A tyrosine on one strand of the target, a PqqD family protein from Rhodobacterales, lay where all three heavy-chain binding loops of an antibody Fv met. Nonpolar strand residues flanked it on one side, and a pair of helices on the other.

Target sequence: MKLSLHDIIEKREHQLEADIGPETLMMRVESGHYFSVEETGQAIWRSIEGSTSVSGIIDLLLAEYDVDRGICEVQTMSFLNDLLDHGLIIRVGTNETLSGSGE

Starting design: VH: EVQLVESGGGLVQPGGSLRLSCAASGFTSSGSPMHWVRQAPGKGLEWVASIFRVFGLTSYADSVKGRFTISADTSKNTAYLQMNSLRAEDTAVYYCARGAPSDRRRGFSEFSIFFDYWGQGTLVTVSS VL: DIQMTQSPSSLSASVGDRVTITCRASQSDDLNFAWYQQKPGKAPKLLIYSADTLASGVPSRFSGSRSGTDFTLTISSLQPEDFATYYCQQTTGLRWTFGQGTKVEIK

In silico complex, binder last:
Amino acid sequence: MKLSLHDIIEKREHQLEADIGPETLMMRVESGHYFSVEETGQAIWRSIEGSTSVSGIIDLLLAEYDVDRGICEVQTMSFLNDLLDHGLIIRVGTNETLSGSGE
Amino acid sequence: EVQLVESGGGLVQPGGSLRLSCAASGFTSSGSPMHWVRQAPGKGLEWVASIFRVFGLTSYADSVKGRFTISADTSKNTAYLQMNSLRAEDTAVYYCARGAPSDRRRGFSEFSIFFDYWGQGTLVTVSS
Amino acid sequence: DIQMTQSPSSLSASVGDRVTITCRASQSDDLNFAWYQQKPGKAPKLLIYSADTLASGVPSRFSGSRSGTDFTLTISSLQPEDFATYYCQQTTGLRWTFGQGTKVEIK
């Protein structure tokens, strides 16, 4: 169930979200389960646009922030796995099958 | 330091109106919905209404739908319950309540859908 | 709407007794279930959330469990301060329903 660097992910459908400055809030419409992301997590959440590769997210963060690659990978993967475990994102493929499969 | 304080209760005639307030302090302002729960004298708890202000969502118990309106004023960190067309069976202590984040990790939190914090209550009596 | 049947409506027990209170939900749902304690003249206090998880500051003599649509609150060794009324609650996340309550009296 854990993600790999080659996985391609998307945000789950049927969620509400609102950006309130330092946080983004998300709610599953049918259950009322309610979440927030902030700081680097907010940046990661915003970087998921359509089908997005895990390695692509890490490359974007390394270009934007002055951080060690190894630390960035570990922390980003931990965060994305939390989102996956709570059903906020889904795995839709791997780089071997090409990112953006609907192009 | 987390505190909820209700006000606005009192005696009102059937068919009348009353507005309750719930002032909140010590909360992280971004996260939680606000709830109203009532308890008739000698009776159990009944959920009344909730507001998810960030998403513009409200929810009501069937017993009050169409008569009560929940709202919020972010400038005052206050939620309101406008109660119209009051009936004798609306006589109760009205509590406001709020869920807290159940776990906080750097960058990700899930909020409680249960009622972690409660105010002291305000009494509404609907009587001729 | 979810309907909750809580039993018993009241009970008497001695200090040190094991006390069990049960709620039956009308439908088999998620673990969106909680228990609250209310002492006379006070607001309710959350005891158990998500069916079996102890809320912060709640003594370990309290526990919750689930079997199908039956949800149970257990007090393993009743203490004098446990005199209170107990309520179960179930939620869809957008609507909430409380049980009728169980008054616990200490002999």

All structures and outcomes here were predicted by computer, and none was tested experimentally. Residues are numbered sequentially along each chain, not by an antibody scheme.

## Trial 1: position 33

Heavy-chain proline 33, which rested against the target's Tyr34 from CDR-H1, was changed to arginine. Set against the starting design, the variant was predicted to bind better, and it became the running best. Arg33 kept the contact and hydrogen-bonded to Tyr34 through its backbone, while heavy-chain Gly31 lost its own bond there. Replacing proline frees a backbone NH and loosens the loop, which may have helped.

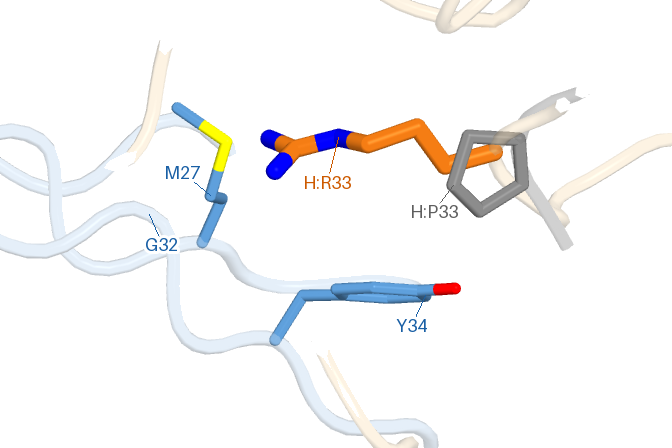
Heavy-chain proline 33 (gray) to arginine (orange), with target Met27, Gly32 and Tyr34 (blue). These views use one predicted model apiece and draw its polar contacts as dashes; some don't hold up in repeat predictions, and the text doesn't count them.

## Trial 2: positions 52 and 111

Heavy-chain phenylalanine 52 to leucine was paired with phenylalanine 111 to tyrosine. Phe52 in CDR-H2 had touched target Met27 and Tyr34, while Phe111 in CDR-H3 had lain along Tyr34, Phe35 and Ser36. Introduced into the running best, the pair produced no net change in predicted binding and was dropped. Leu52 lost Met27, and Tyr111 traded Phe35 and Ser36 for Leu25 and a hydrogen bond to Glu23. Gains and losses may have cancelled.

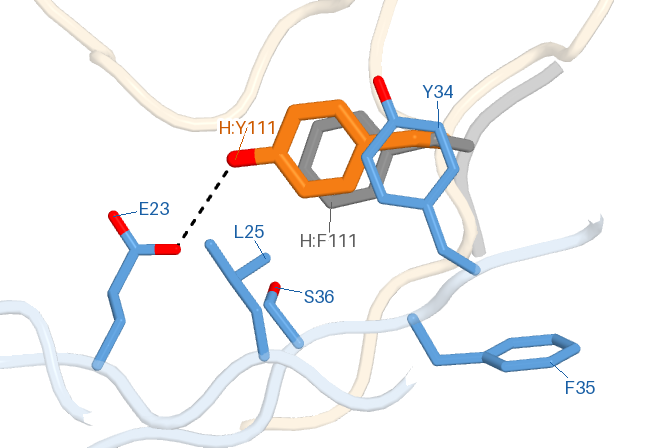
Heavy-chain phenylalanine 111 to tyrosine, with target Glu23, Leu25, Tyr34, Phe35 and Ser36.

## Trial 3: position 58

Heavy-chain threonine 58, a CDR-H2 residue without lasting target contact, was changed to isoleucine. Predicted binding was equivalent to that of the running best, which stood. Isoleucine also stayed clear of the target, so its greater hydrophobicity presumably went unused.

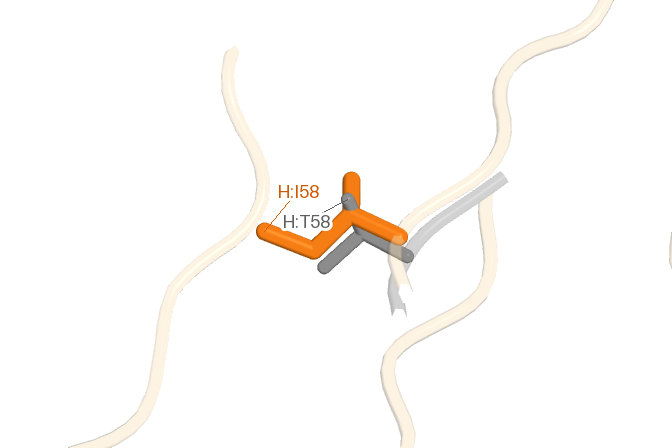
Heavy-chain threonine 58 to isoleucine, with no target residue near enough to show.

## Trial 4: positions 104 and 113

In CDR-H3, heavy-chain arginine 104 to tyrosine accompanied isoleucine 113 to lysine. Arg104 had formed a salt bridge with target Glu38, and Ile113 had leaned on His33. The verdict was greatly reduced predicted binding, and the pair was discarded. The complex could not be modelled reliably, so the lost salt bridge, the added charge at 113 or both could have been responsible.

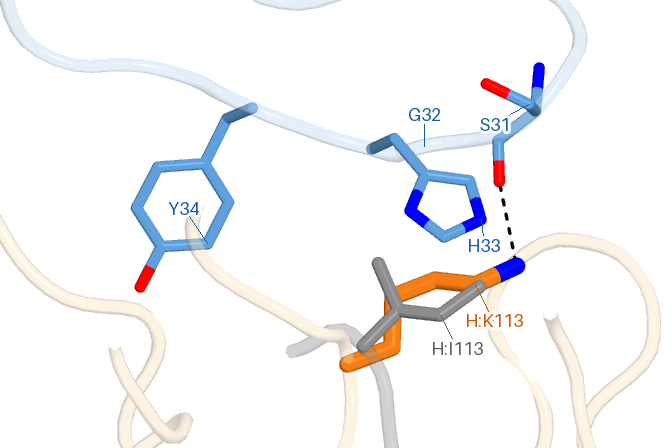
Heavy-chain isoleucine 113 to lysine, with target Ser31, Gly32, His33 and Tyr34.

## Trial 5: position 31

Heavy-chain glycine 31, which only grazed target Ile20, Leu25 and Tyr34, was changed to arginine. The variant's predicted binding was indistinguishable from that of the running best, and it was not kept. Arg31 met Ile20 and formed a salt bridge with Glu23, but heavy-chain Val54 lost Ile20. Exposed salt bridges often add little, because water competes for both charges.

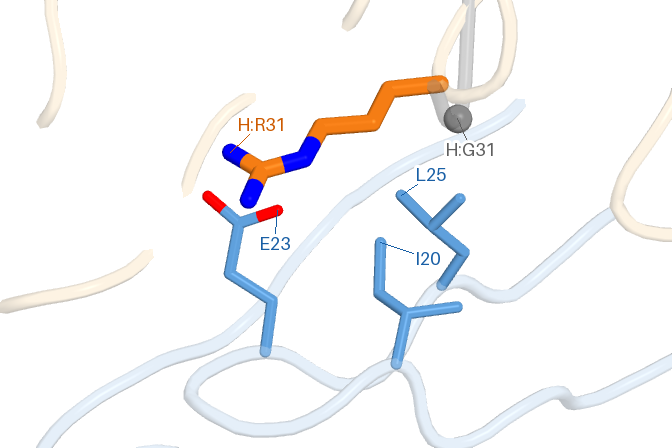
Heavy-chain glycine 31 to arginine, with target Ile20, Glu23 and Leu25.

## Trial 6: position 113

Heavy-chain isoleucine 113, beside target His33, was changed to arginine. This substitution produced a large loss in predicted binding and was rejected. Arg113 hydrogen-bonded to His33 and the Ser31 backbone, yet heavy-chain Arg33 and Val54 lost their nonpolar contacts with target Tyr34 and Ile20, respectively. Together with trial 4, this suggested that a long, positive side chain fitted poorly here.

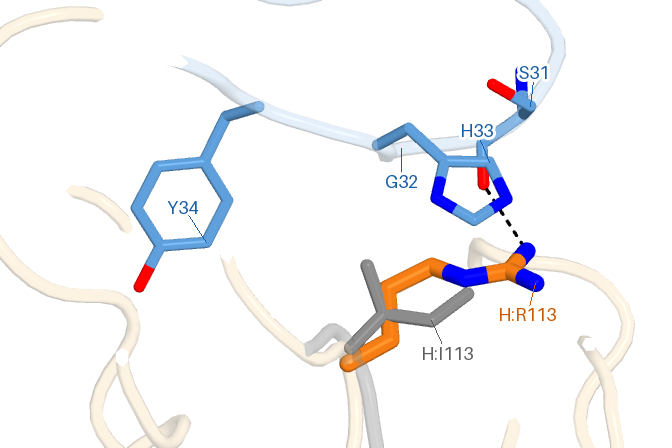
Heavy-chain isoleucine 113 to arginine, with target Ser31, Gly32, His33 and Tyr34.

## Trial 7: position 93

Light-chain glycine 93, in faint contact with target Ser31 and Gly32 from CDR-L3, was changed to leucine. Leucine and the running best were equivalent in predicted binding, so glycine stayed. The new side chain found no stable partner on the target, which probably explained its neutrality.

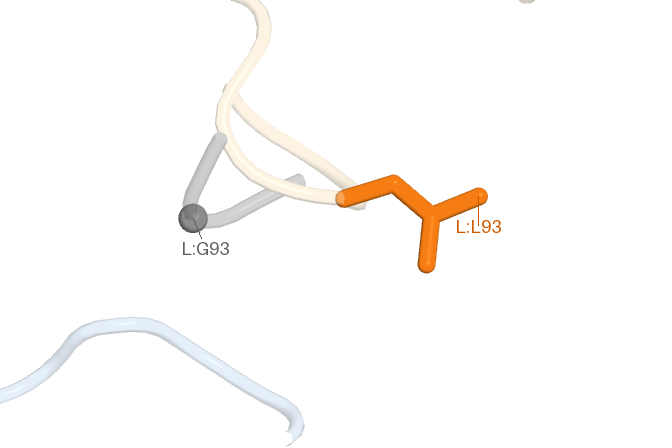
Light-chain glycine 93 to leucine, with the old binder overlaid on the new pose and no target residue near enough to show.

## Trial 8: positions 57 and 107

Heavy-chain leucine 57 to arginine was combined with glycine 107 to tryptophan. Leu57 in CDR-H2 had touched target Met27, and Gly107 in CDR-H3 had made a backbone hydrogen bond with Glu38. The verdict was greatly improved predicted binding, and both substitutions entered the running best.

Arg57 only brushed the target. Trp107 kept the backbone bond and spread across Glu39 and the helical residues Thr40, Gly41, Ile44, Gln75 and Phe79. Its broad ring plausibly buried surface that glycine had left uncovered, although this trial could not separate the two substitutions.

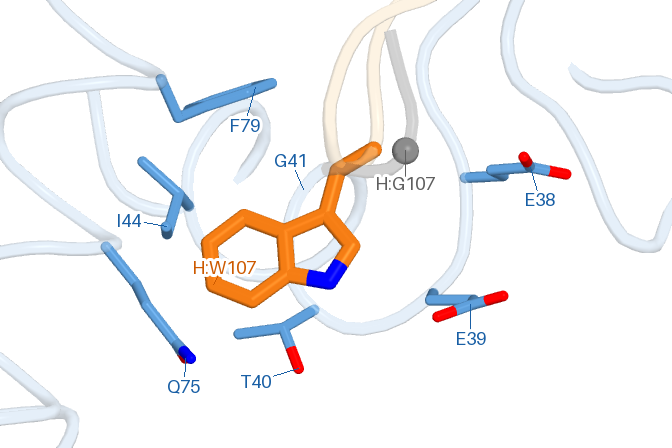
Heavy-chain glycine 107 to tryptophan, with target Glu38 to Gly41, Ile44, Gln75 and Phe79.

## Trial 9: position 107

Heavy-chain tryptophan 107, lying against the target's helices, was changed to leucine. Set against the running best, the variant was inferior in predicted binding, and tryptophan was retained. Leucine preserved the Glu38 bond and touched Glu39, Gly41 and Phe79, but missed Thr40, Ile44 and Gln75. This single substitution suggested that the site rewarded the ring's breadth as well as its hydrophobicity.

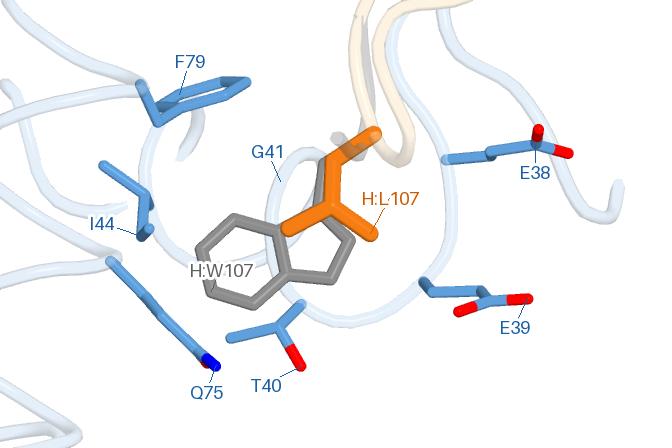
Heavy-chain tryptophan 107 to leucine, with target Glu38 to Gly41, Ile44, Gln75 and Phe79.

## Trial 10: position 101

Heavy-chain proline 101, in CDR-H3 but without persistent target contact, was changed to glutamate. The substitution produced a loss in predicted binding and was set aside. Glu101 also lay away from the target, but heavy-chain Arg33 lost its hydrogen bonds to target Gly32 and Tyr34. The effect was probably indirect, perhaps through loss of proline's rigidity.

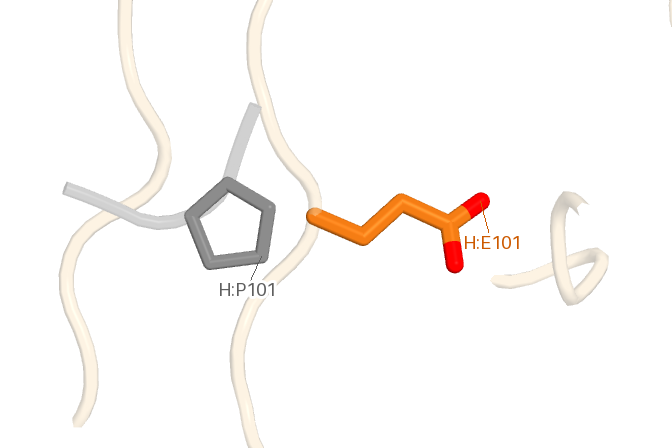
Heavy-chain proline 101 to glutamate, with the old binder overlaid on the new pose and no target residue near enough to show.

## Trial 11: position 108

Heavy-chain phenylalanine 108, nestled among target Phe35, Phe79, Asp82, Leu83, His86 and Leu88, was changed to leucine. Predicted binding matched that of the running best, which was left unchanged. Leucine gave up His86 and Leu88 but held the rest, while heavy-chain Asp103 gained a hydrogen bond to His86. A smaller hydrophobic group apparently sufficed, perhaps helped by that bond.

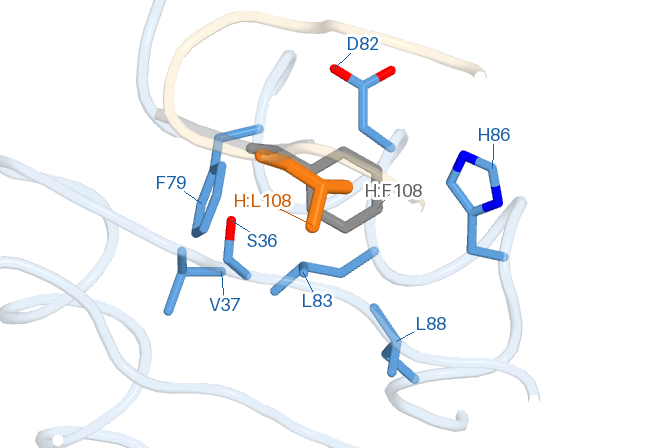
Heavy-chain phenylalanine 108 to leucine, with target residues including Phe79, Asp82, Leu83, His86 and Leu88.

## Trial 12: position 113

Heavy-chain isoleucine 113, the neighbor of target His33, was changed to proline. The verdict was unchanged predicted binding, and isoleucine remained. Pro113 lay against Gly32 and His33, though heavy-chain Arg33 slipped from target Tyr34. Proline is compact and uncharged, which may explain why it was tolerated where arginine was not.

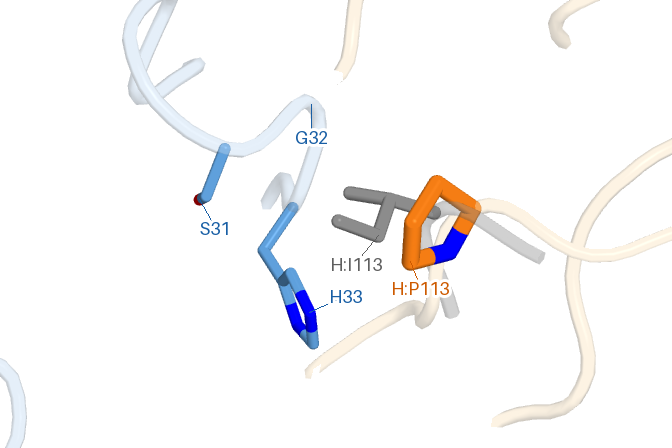
Heavy-chain isoleucine 113 to proline, with target Ser31, Gly32 and His33.

## Trial 13: position 52

Heavy-chain phenylalanine 52, in contact with target Met27 and Tyr34, was changed to tyrosine. The variant was predicted to bind less well than the running best and went no further. Tyr52 kept Met27 and hydrogen-bonded to the Gly32 backbone, but lost Tyr34, which leucine had retained in trial 2. The hydroxyl may have drawn the ring out of a better nonpolar fit.

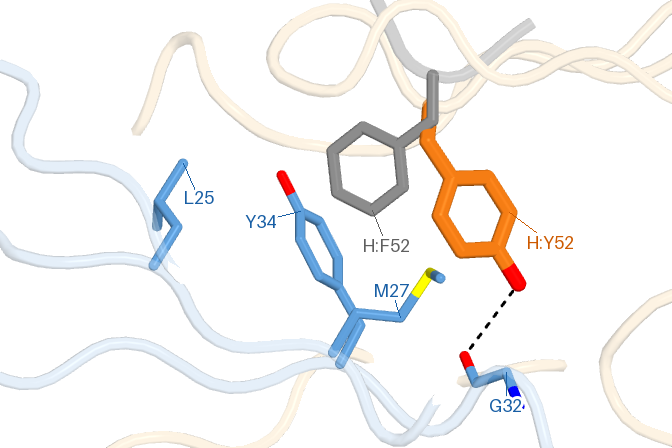
Heavy-chain phenylalanine 52 to tyrosine, with target Leu25, Met27, Gly32 and Tyr34.

## Trial 14: position 54

Heavy-chain valine 54, which sat against target Ala18 in CDR-H2, was changed to alanine. Introduced into the running best, it lowered predicted binding and was not adopted. Ala54 merely skimmed Ala18, Ile20 and Leu25, and heavy-chain Arg33 lost its bond to target Tyr34. A lone methyl group was probably too short to cover this nonpolar patch.

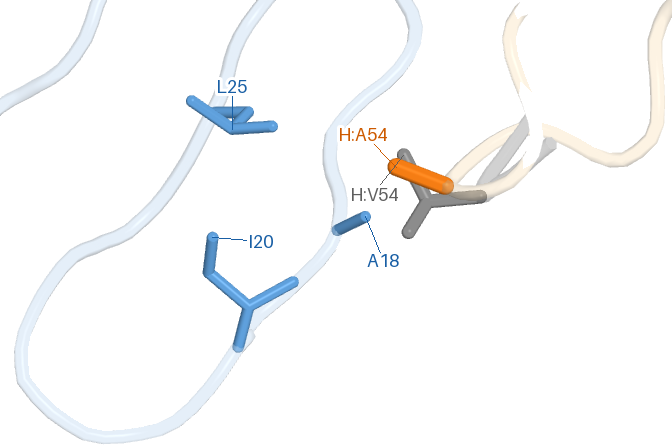
Heavy-chain valine 54 to alanine, with target Ala18, Ile20 and Leu25.

## Trial 15: positions 107 and 92

Heavy-chain tryptophan 107 to leucine was paired with light-chain threonine 92 to leucine. Trp107 had covered the target's helical patch, and Thr92 in CDR-L3 had lightly touched Glu30 and Ser31. Predicted binding was much weaker than that of the running best, and neither was kept. Leu107 retained only Glu39 and the Glu38 bond, and Leu92 hardly reached Glu30. The loss exceeded that in trial 9, suggesting an added cost from Leu92 that its own contacts did not explain.

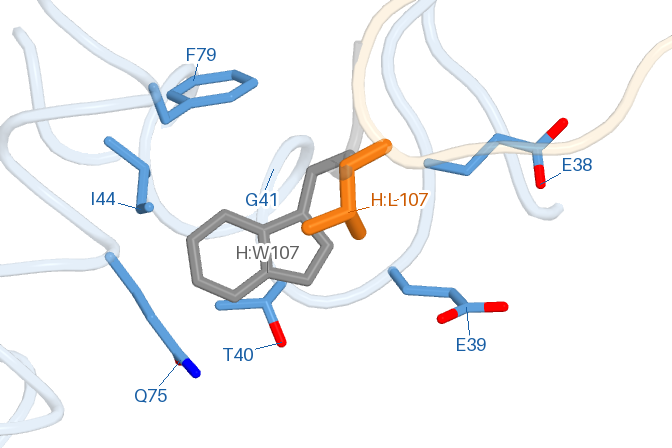
Heavy-chain tryptophan 107 to leucine, with target Glu38 to Gly41, Ile44, Gln75 and Phe79.

## What the target favored

The best design came from trial 8 and carried heavy-chain Arg33, Arg57 and Trp107. It was predicted to bind far better than the starting design, with a confidently modelled interface.

Final design: VH: EVQLVESGGGLVQPGGSLRLSCAASGFTSSGSRMHWVRQAPGKGLEWVASIFRVFGRTSYADSVKGRFTISADTSKNTAYLQMNSLRAEDTAVYYCARGAPSDRRRWFSEFSIFFDYWGQGTLVTVSS VL: DIQMTQSPSSLSASVGDRVTITCRASQSDDLNFAWYQQKPGKAPKLLIYSADTLASGVPSRFSGSRSGTDFTLTISSLQPEDFATYYCQQTTGLRWTFGQGTKVEIK

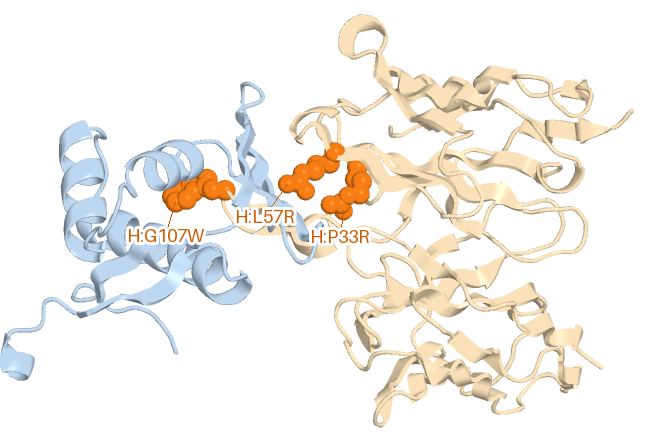
The final complex, with the target pale blue, the binder pale orange and the changed side chains as orange spheres.

The predictions favored an interface carried by the heavy chain. In CDR-H3, positions 107, 109 and 111 made backbone hydrogen bonds with target Glu38, Ser36 and Tyr34, and Arg105 paired with Asp82. Position 107 did best with a broad aromatic ring against the helices, whereas 108 accepted phenylalanine or leucine.

On the target's strands, the predictions favored arginine over proline at heavy-chain 33 and nonpolar side chains at 52 and 54, beside Phe55, which spanned the sheet but was never varied. They favored keeping Pro101 and a compact, uncharged residue at 113. They argued against shrinking 54 or 107, adding a hydroxyl at 52, or placing positive charge at 113, even where a substitution brought new hydrogen bonds.